Interviewer: The target is an AraC-type helix-turn-helix-domain protein from Actinomycetes.

Target sequence: MYRERTSRVPGARVWSSTPAPGPTAGSGGLVLPDGCLDLLWRCEGGEGRLLVAGPDTRAHRADGDGRVRWTGLRFAPGHAPALLGVPAHELRDARVPLEDLWSADRVRRLTSAVALADRPGTALEEIARAAPPPDALTARAARLLADDRRVADVAEDLGVGLRWLHRRSLAAFGYSPQVLARVLRLQRAVRALRAGRSPAEVAAGAGFSDQAPLAREVRAFTGRTPRAFQPSAAKRSTDAPSGSRTTA

Starting minibinder: MTLKELVEKFIELMKDVETEEEADKLFNLFVEAQEDEDYEFDEDDDENEQENFDYFFKEFDKLYKELRR

Here is the predicted structure of the unmutated complex.
Amino acid sequence: MYRERTSRVPGARVWSSTPAPGPTAGSGGLVLPDGCLDLLWRCEGGEGRLLVAGPDTRAHRADGDGRVRWTGLRFAPGHAPALLGVPAHELRDARVPLEDLWSADRVRRLTSAVALADRPGTALEEIARAAPPPDALTARAARLLADDRRVADVAEDLGVGLRWLHRRSLAAFGYSPQVLARVLRLQRAVRALRAGRSPAEVAAGAGFSDQAPLAREVRAFTGRTPRAFQPSAAKRSTDAPSGSRTTA
Amino acid sequence: MTLKELVEKFIELMKDVETEEEADKLFNLFVEAQEDEDYEFDEDDDENEQENFDYFFKEFDKLYKELRR
């Protein structure tokens, strides 16, 4: 069962996922690119580990076999690198133990603290309580790229060169600005499809010229057609929640 | 034209660049061309859009280093 709440950590959301019992348990759902990085608590058989998930360029199957419980702190684009101490692109398409980024002694103490906590999500928020927000220019870049703007227009609005914007986007978000914009467009499209809108309506609302480029982009990122995300086409879905971890 | 083909075309154009101003202009032209909806993706290629942008940016950074010496 997937749950999600707002976090006291700015730009973050807390989520948790527990396996469903029965024959479909541990099948793993499809995790979609969402522009986010996550601080994760993975618990299996009473043993917990702290991990970091970087930004994804493609959908992938969730890790787990029906016995793994997840708690995560998901950071909106731009919010994680200063906390983690690395540029976002270095974590692209990766899942790494937190001790790869922070000292082993510190991670052992944090692991113990989370393991003893009644609420792992609150414990993750405590780890991140001192995370600095992104600078104003980076925050504005993320907003403009999310708003389906041409990259050249974003750079002009920000008063920066296109090369600067590209370099900044890799460090702050983990992608080129073009790819971040497309990932965020994918998220809007999938959200609308799951809400029951037709592919024609979704294409128009998400900034596609028609259904064909929508279908092509959905397939490129997810391996699926837009129909696979629609509720009227769903039989018994085997897909996991997206990387954004939206709750039903 | 695919994104990979566009990138390869612009990498070839880098050979004729002699100043930082020309390099900036070429980078801007690449972004404009890439945002033109006339280019297409090759679904059968191992093309990863982000990997193609990474390759272009890496080659472009090399050009800038040579021009600034």

All structures and binding outcomes here are model predictions, so experiments might show something different.

What happens when the binder takes glutamate 43 to tyrosine, glutamine 50 to phenylalanine, phenylalanine 57 to glutamate and aspartate 61 to tryptophan, all in helix 3?

Designer: The modelled interaction gets far weaker. In the starting binder, Gln50 hydrogen-bonds to target Ser176, Phe57 lies against target Arg163, His166, Arg167 and Leu170, and Asp61 forms salt bridges with both those arginines. Binder Glu43 has no stable partner. The mutant cannot be placed reliably, so its contacts are unknown and no single mutation takes the blame. The start remains the parent sequence, on which the next design builds.

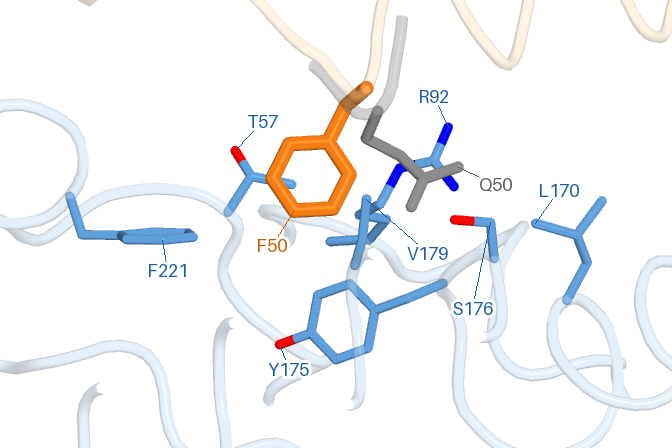
Glutamine 50 to phenylalanine, with the old side chain gray, the new one orange and target residues including Thr57, Tyr175 and Ser176 blue. In every panel, a dashed line is a polar contact in that particular model; the description keeps to bonds found in a majority of the models.

Interviewer: What about aspartate 61 to tyrosine alone?

Designer: It scores below the parent sequence. The ring rests on target Arg167, but the salt bridges to Arg163 and Arg167 disappear, and binder Phe57 loses much of its packing. New polar contacts elsewhere apparently do not make up for this.

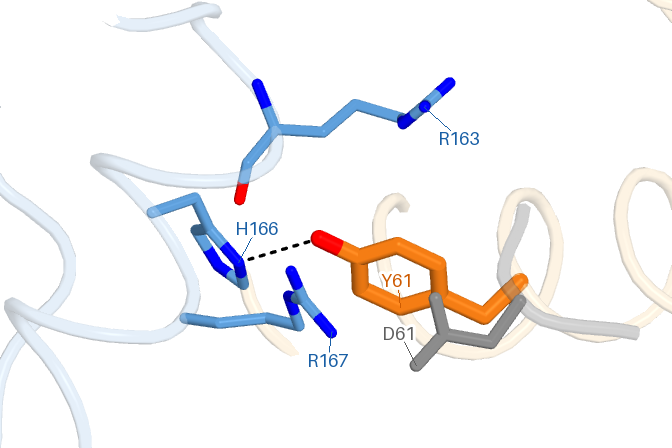
Aspartate 61 to tyrosine, beside target Arg163, His166 and Arg167.

Interviewer: And aspartate 61 to tryptophan?

Designer: That scores far below the parent sequence. Tryptophan also trades the salt bridges for packing against target Arg167. Together, these designs suggest that the positively charged patch prefers a small acid to a neutral ring at this position.

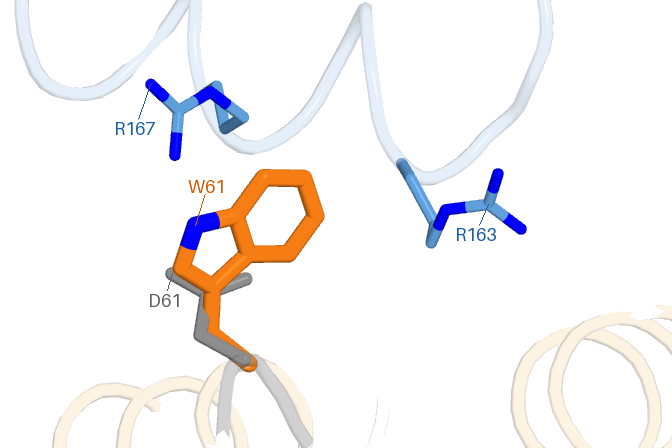
Aspartate 61 to tryptophan, with target Arg163 and Arg167.

Interviewer: How does aspartate 54 to leucine fare?

Designer: The modelled interaction becomes much weaker. Asp54, in binder helix 3, forms a salt bridge with target Arg92, which leucine cannot do. No dependable arrangement emerges for the mutant, so the importance of that charge pair is an inference.

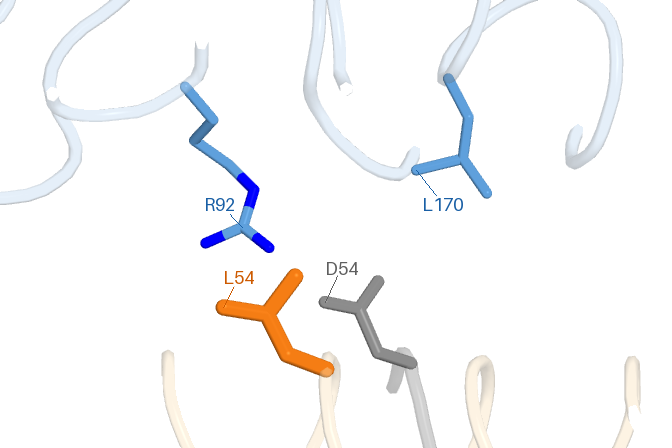
Aspartate 54 to leucine, with target Arg92 and Leu170.

Interviewer: What does phenylalanine 57 to lysine do?

Designer: It scores about level with the parent sequence and is not kept. Of the ring's target partners, lysine retains only Leu170. Other contacts shift too: target Arg163, for instance, pairs with binder Asp24 in place of Asp61. The ring appears replaceable despite its broad packing.

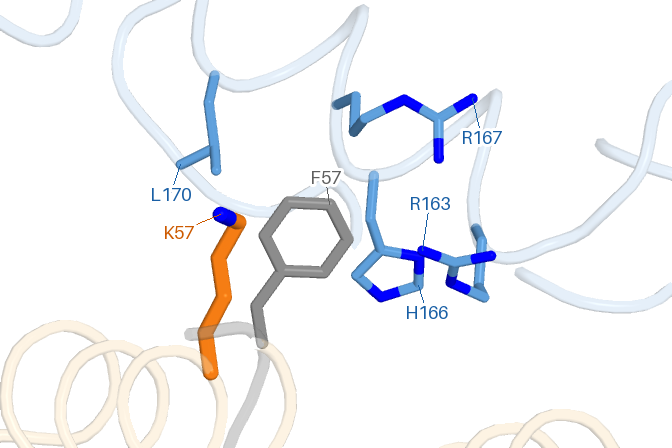
Phenylalanine 57 to lysine, with target Arg163, His166, Arg167 and Leu170.

Interviewer: In helix 2, what about valine 31 to alanine?

Designer: This design falls far below the parent sequence. Valine touches target Val151 and Leu162, while the shorter alanine reaches only Leu162. Binder Phe27 also loses contact with target His166. Valine's branched side chain probably helps fill this hydrophobic patch and support neighbouring residues.

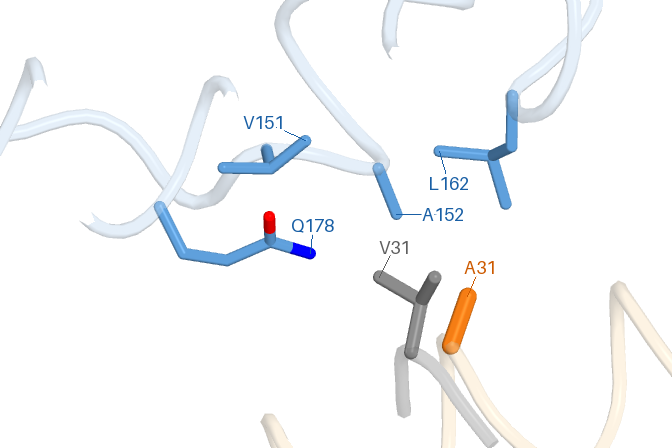
Valine 31 to alanine, with target Val151, Ala152 and Leu162.

Interviewer: And phenylalanine 27 to histidine, in the same helix?

Designer: The modelled interaction gets weaker. Phenylalanine covers target Leu162, Arg163 and His166, and histidine gives up the His166 contact. A smaller, more polar ring seems less suited to this surface.

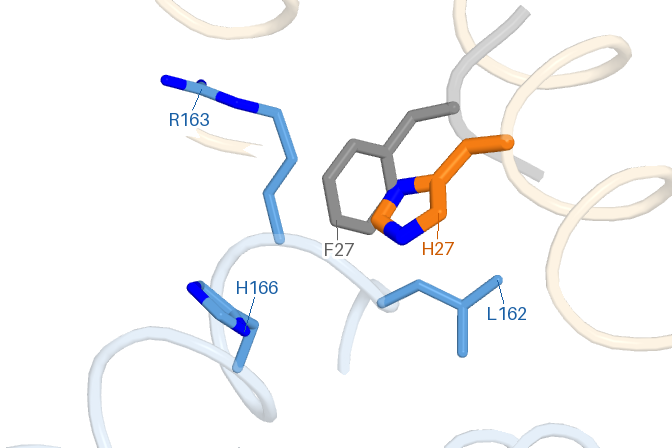
Phenylalanine 27 to histidine, with target Leu162, Arg163 and His166.

Interviewer: What comes of glutamate 32 to tyrosine?

Designer: The modelled interaction gets stronger, and this design becomes the parent sequence. Glu32, in binder helix 2, only grazes target Arg150, whereas tyrosine settles against target Ala152. The ring plausibly adds nonpolar contact where the charge contributes little, although binder Val31 no longer reaches target Val151.

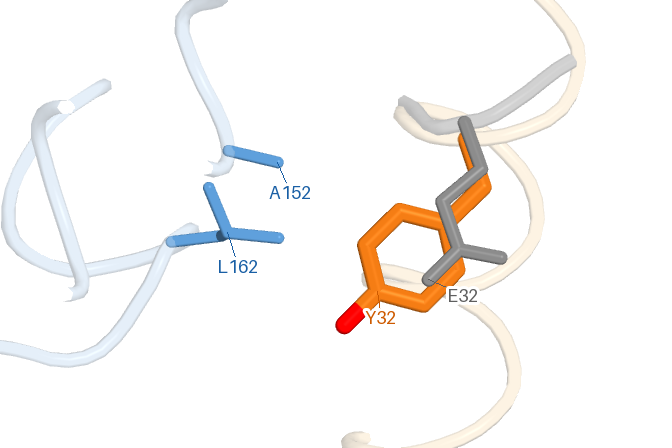
Glutamate 32 to tyrosine, beside target Ala152 and Leu162.

Interviewer: With Tyr32 in the binder, what about aspartate 46 to leucine?

Designer: It scores above the parent sequence and is carried forward. Asp46, in binder helix 3, has no lasting contact, but leucine nestles among target Arg182, Arg216, Glu217 and Ala220. Charged side chains have hydrocarbon stems, which probably offer leucine a nonpolar surface, and removing an acid near Glu217 may help. Binder Glu43 also gains contact with target Arg219 and Ala220.

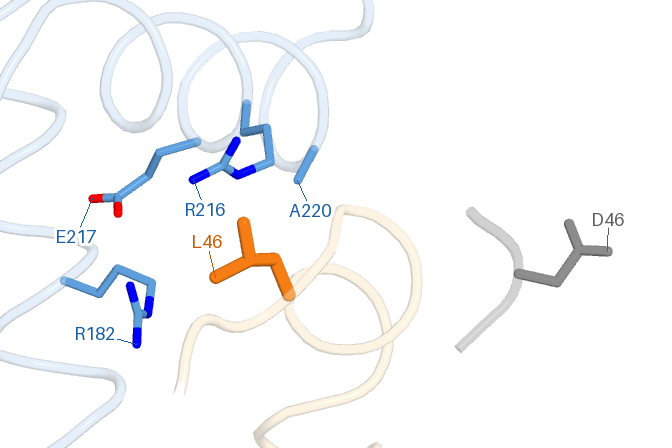
Aspartate 46 to leucine, with the old binder laid onto the new pose beside target Arg182, Arg216, Glu217 and Ala220.

Interviewer: What if glutamate 35 to threonine, phenylalanine 53 to tyrosine, phenylalanine 57 to glycine and tyrosine 64 to glutamate come together?

Designer: The modelled interaction is essentially unchanged, so the parent sequence stays. In binder helix 2, Thr35 loses glutamate's packing and its hydrogen bonds to the backbone of target Val151 and Ala152. In helix 3, Gly57 gives up the ring's contacts, while Tyr53 keeps those with target Ser176, Gln178 and Val179. Binder Glu64 replaces packing on target Arg163 with salt bridges to Arg163 and Arg167. Gains and losses may cancel.

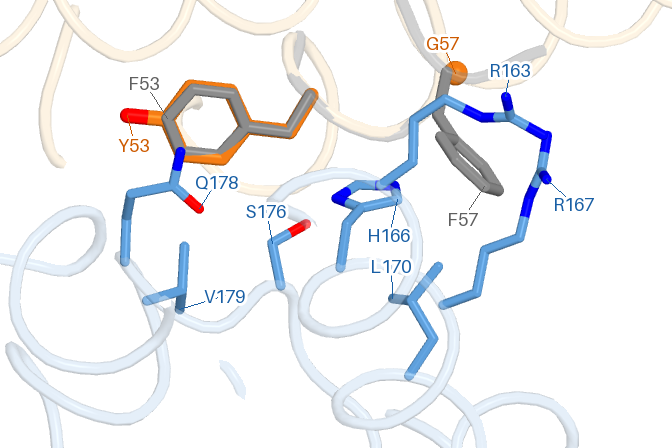
Phenylalanine 53 to tyrosine and phenylalanine 57 to glycine, with target residues including His166, Leu170 and Gln178.

Interviewer: How about phenylalanine 60 to aspartate, in helix 3?

Designer: It scores far below the parent sequence. Aspartate keeps the ring's contact with target Arg163 and adds salt bridges to Arg163 and Arg167, while binder Asp61 loses its bridge to Arg163. The contacts do not readily explain so large a drop. Crowded negative charges or lost ring bulk might contribute.

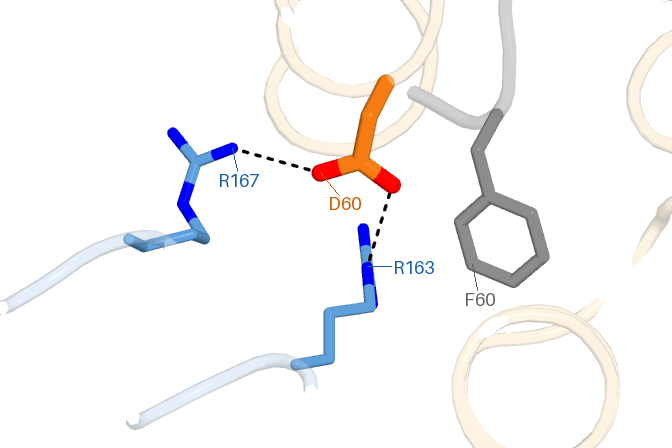
Phenylalanine 60 to aspartate, beside target Arg163 and Arg167.

Interviewer: What about combining glutamine 34 to histidine, glutamate 35 to isoleucine, glutamate 37 to lysine and glutamate 49 to valine?

Designer: The modelled interaction gets far weaker. Binder His34 still touches target Gln178, and Lys37, in a loop, loses only a faint contact with target Arg150. Binder Ile35 lies against target Val151 and Ala152 without glutamate's hydrogen bonds, and binder Val49 keeps target Val179 but loses the salt bridge to Arg182. Those lost polar contacts are plausible causes, though none is isolated.

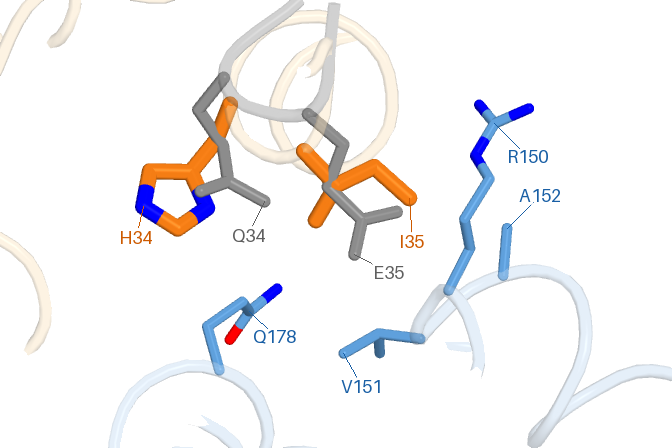
Glutamate 35 to isoleucine and glutamine 34 to histidine, with target Arg150, Val151, Ala152 and Gln178.

Interviewer: And tyrosine 32 to phenylalanine, glutamate 43 to tryptophan, leucine 46 to lysine and aspartate 54 to glutamate?

Designer: That design lands far below the parent sequence, with no trustworthy placement on the target. In the parent sequence, these positions respectively meet target Ala152 and Leu162, Arg219 and Ala220, the patch around Arg182 and Arg216, and Arg92. Binder Lys46 might be repelled by the arginines, but any of the mutations could contribute.

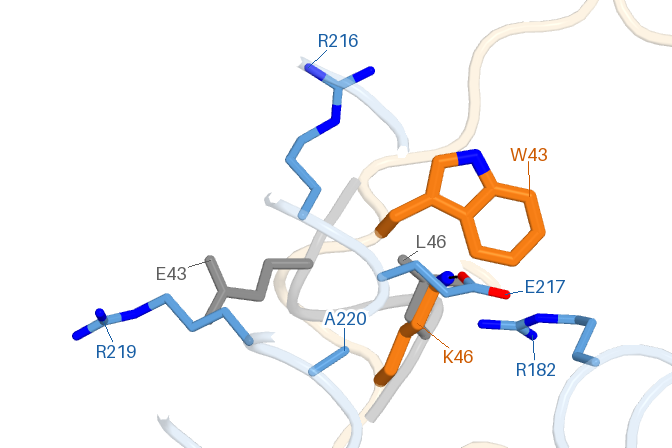
Leucine 46 to lysine and glutamate 43 to tryptophan, with target residues including Arg182, Arg216 and Arg219.

Interviewer: What does glutamate 40 to aspartate do in the loop?

Designer: It scores about the same as the parent sequence and is not adopted. The shorter acid loses the salt bridge to target Arg216, while binder Asp36 gains one with target Arg150. Either the original bridge matters little or shifts elsewhere compensate.

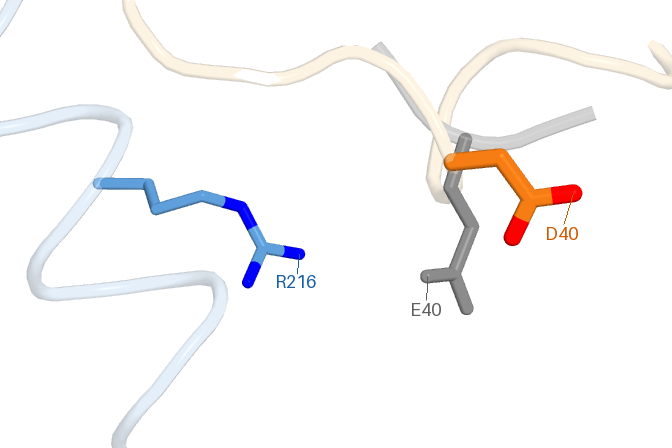
Glutamate 40 to aspartate, with target Arg216.

Interviewer: What happens with phenylalanine 27 to tryptophan, phenylalanine 53 to tyrosine, phenylalanine 57 to glycine and tyrosine 64 to glutamate?

Designer: The modelled interaction gets stronger, and all four mutations enter the parent sequence. Binder Trp27 keeps target Leu162, Arg163 and His166 as partners, and binder Tyr53 likewise preserves its packing. Binder Gly57 loses the ring's contacts, while Glu64 swaps packing for salt bridges to target Arg163 and Arg167. The earlier design sharing three of these mutations scores level, so the difference could come from the larger ring at binder position 27, from retaining Glu35, or both.

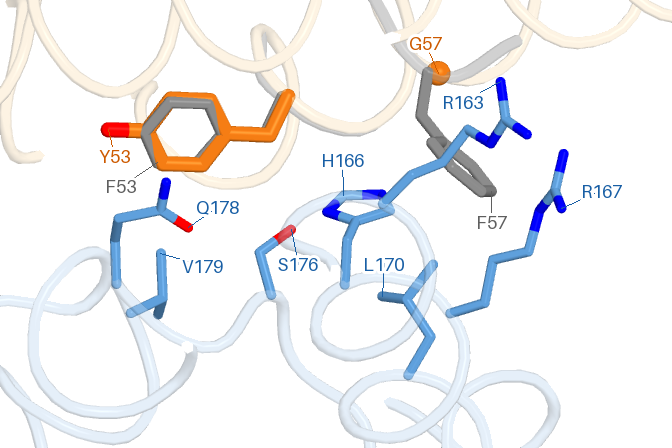
Phenylalanine 53 to tyrosine and phenylalanine 57 to glycine, with target residues including Arg167, Ser176 and Val179.

Interviewer: How does glutamine 50 to tyrosine fare?

Designer: It scores far below the parent sequence. Glutamine fits among target Thr57, Arg92, Tyr175, Ser176 and Val179, hydrogen-bonding to both the backbone and side chain of Ser176. Tyrosine keeps only Thr57 and Val179 and makes neither bond. The site seems to suit a slender amide better than a bulky ring.

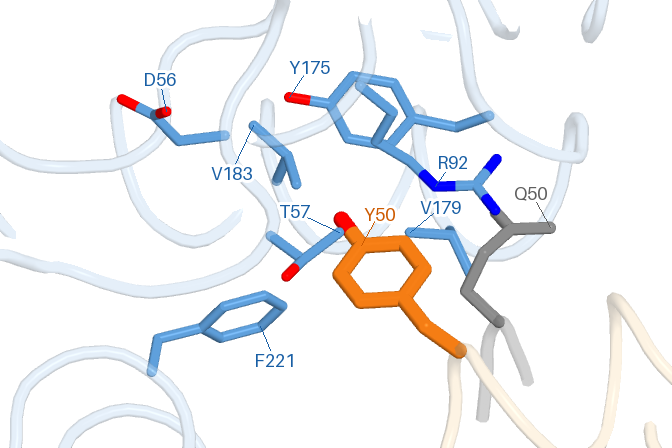
Glutamine 50 to tyrosine, with target residues including Thr57, Arg92, Tyr175 and Val179.

Interviewer: And phenylalanine 41 to methionine?

Designer: The modelled interaction holds about steady, and the mutation is not kept. In the binder's loop, Phe41 leans on target Arg182 and hydrogen-bonds through its backbone to target Arg216. Methionine only brushes both, which suggests these contacts contribute little.

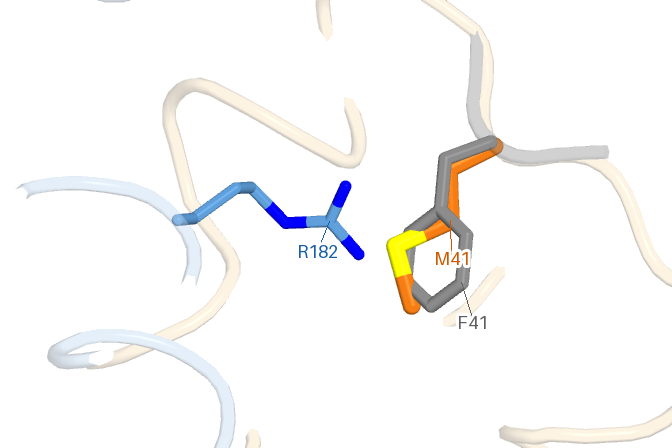
Phenylalanine 41 to methionine, beside target Arg182.

Interviewer: Which design is best overall?

Designer: The one carrying Trp27, Tyr32, Leu46, Tyr53, Gly57 and Glu64. It scores far above the start, and its interface is predicted with confidence.

Final sequence: MTLKELVEKFIELMKDVETEEEADKLWNLFVYAQEDEDYEFDEDDLENEQENYDYFGKEFDKLEKELRR

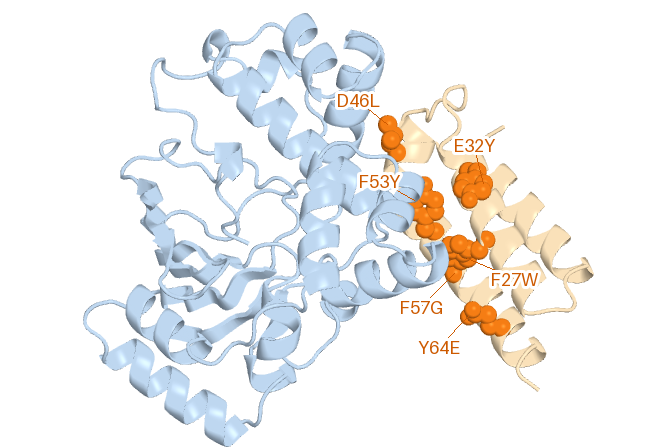
The whole final complex, with the target pale blue, the binder pale orange and side chains that differ from the start as orange spheres.

Interviewer: What does this target want from a binder?

Designer: On binder helix 2, the predictions favor nonpolar coverage of the target surface around Ala152, Leu162 and His166: a large aromatic at 27, valine over alanine at 31 and tyrosine at 32. On helix 3, they favor leucine at 46, glutamine at 50 for hydrogen bonds to target Ser176, phenylalanine at 60, and aspartates at 54 and 61 facing target Arg92 and Arg167. Binder glutamates at 35, 49 and 64 and an aromatic at 53 also look suitable, though that evidence comes from combined mutations. Positions 40, 41 and 57 appear more tolerant.

The predictions argue against rings at 50 or 61, leucine at 54 and smaller side chains at 27 or 31. They also caution against adding acids wherever the target offers arginine: aspartate at 60 gains salt bridges, yet the modelled interaction gets much weaker.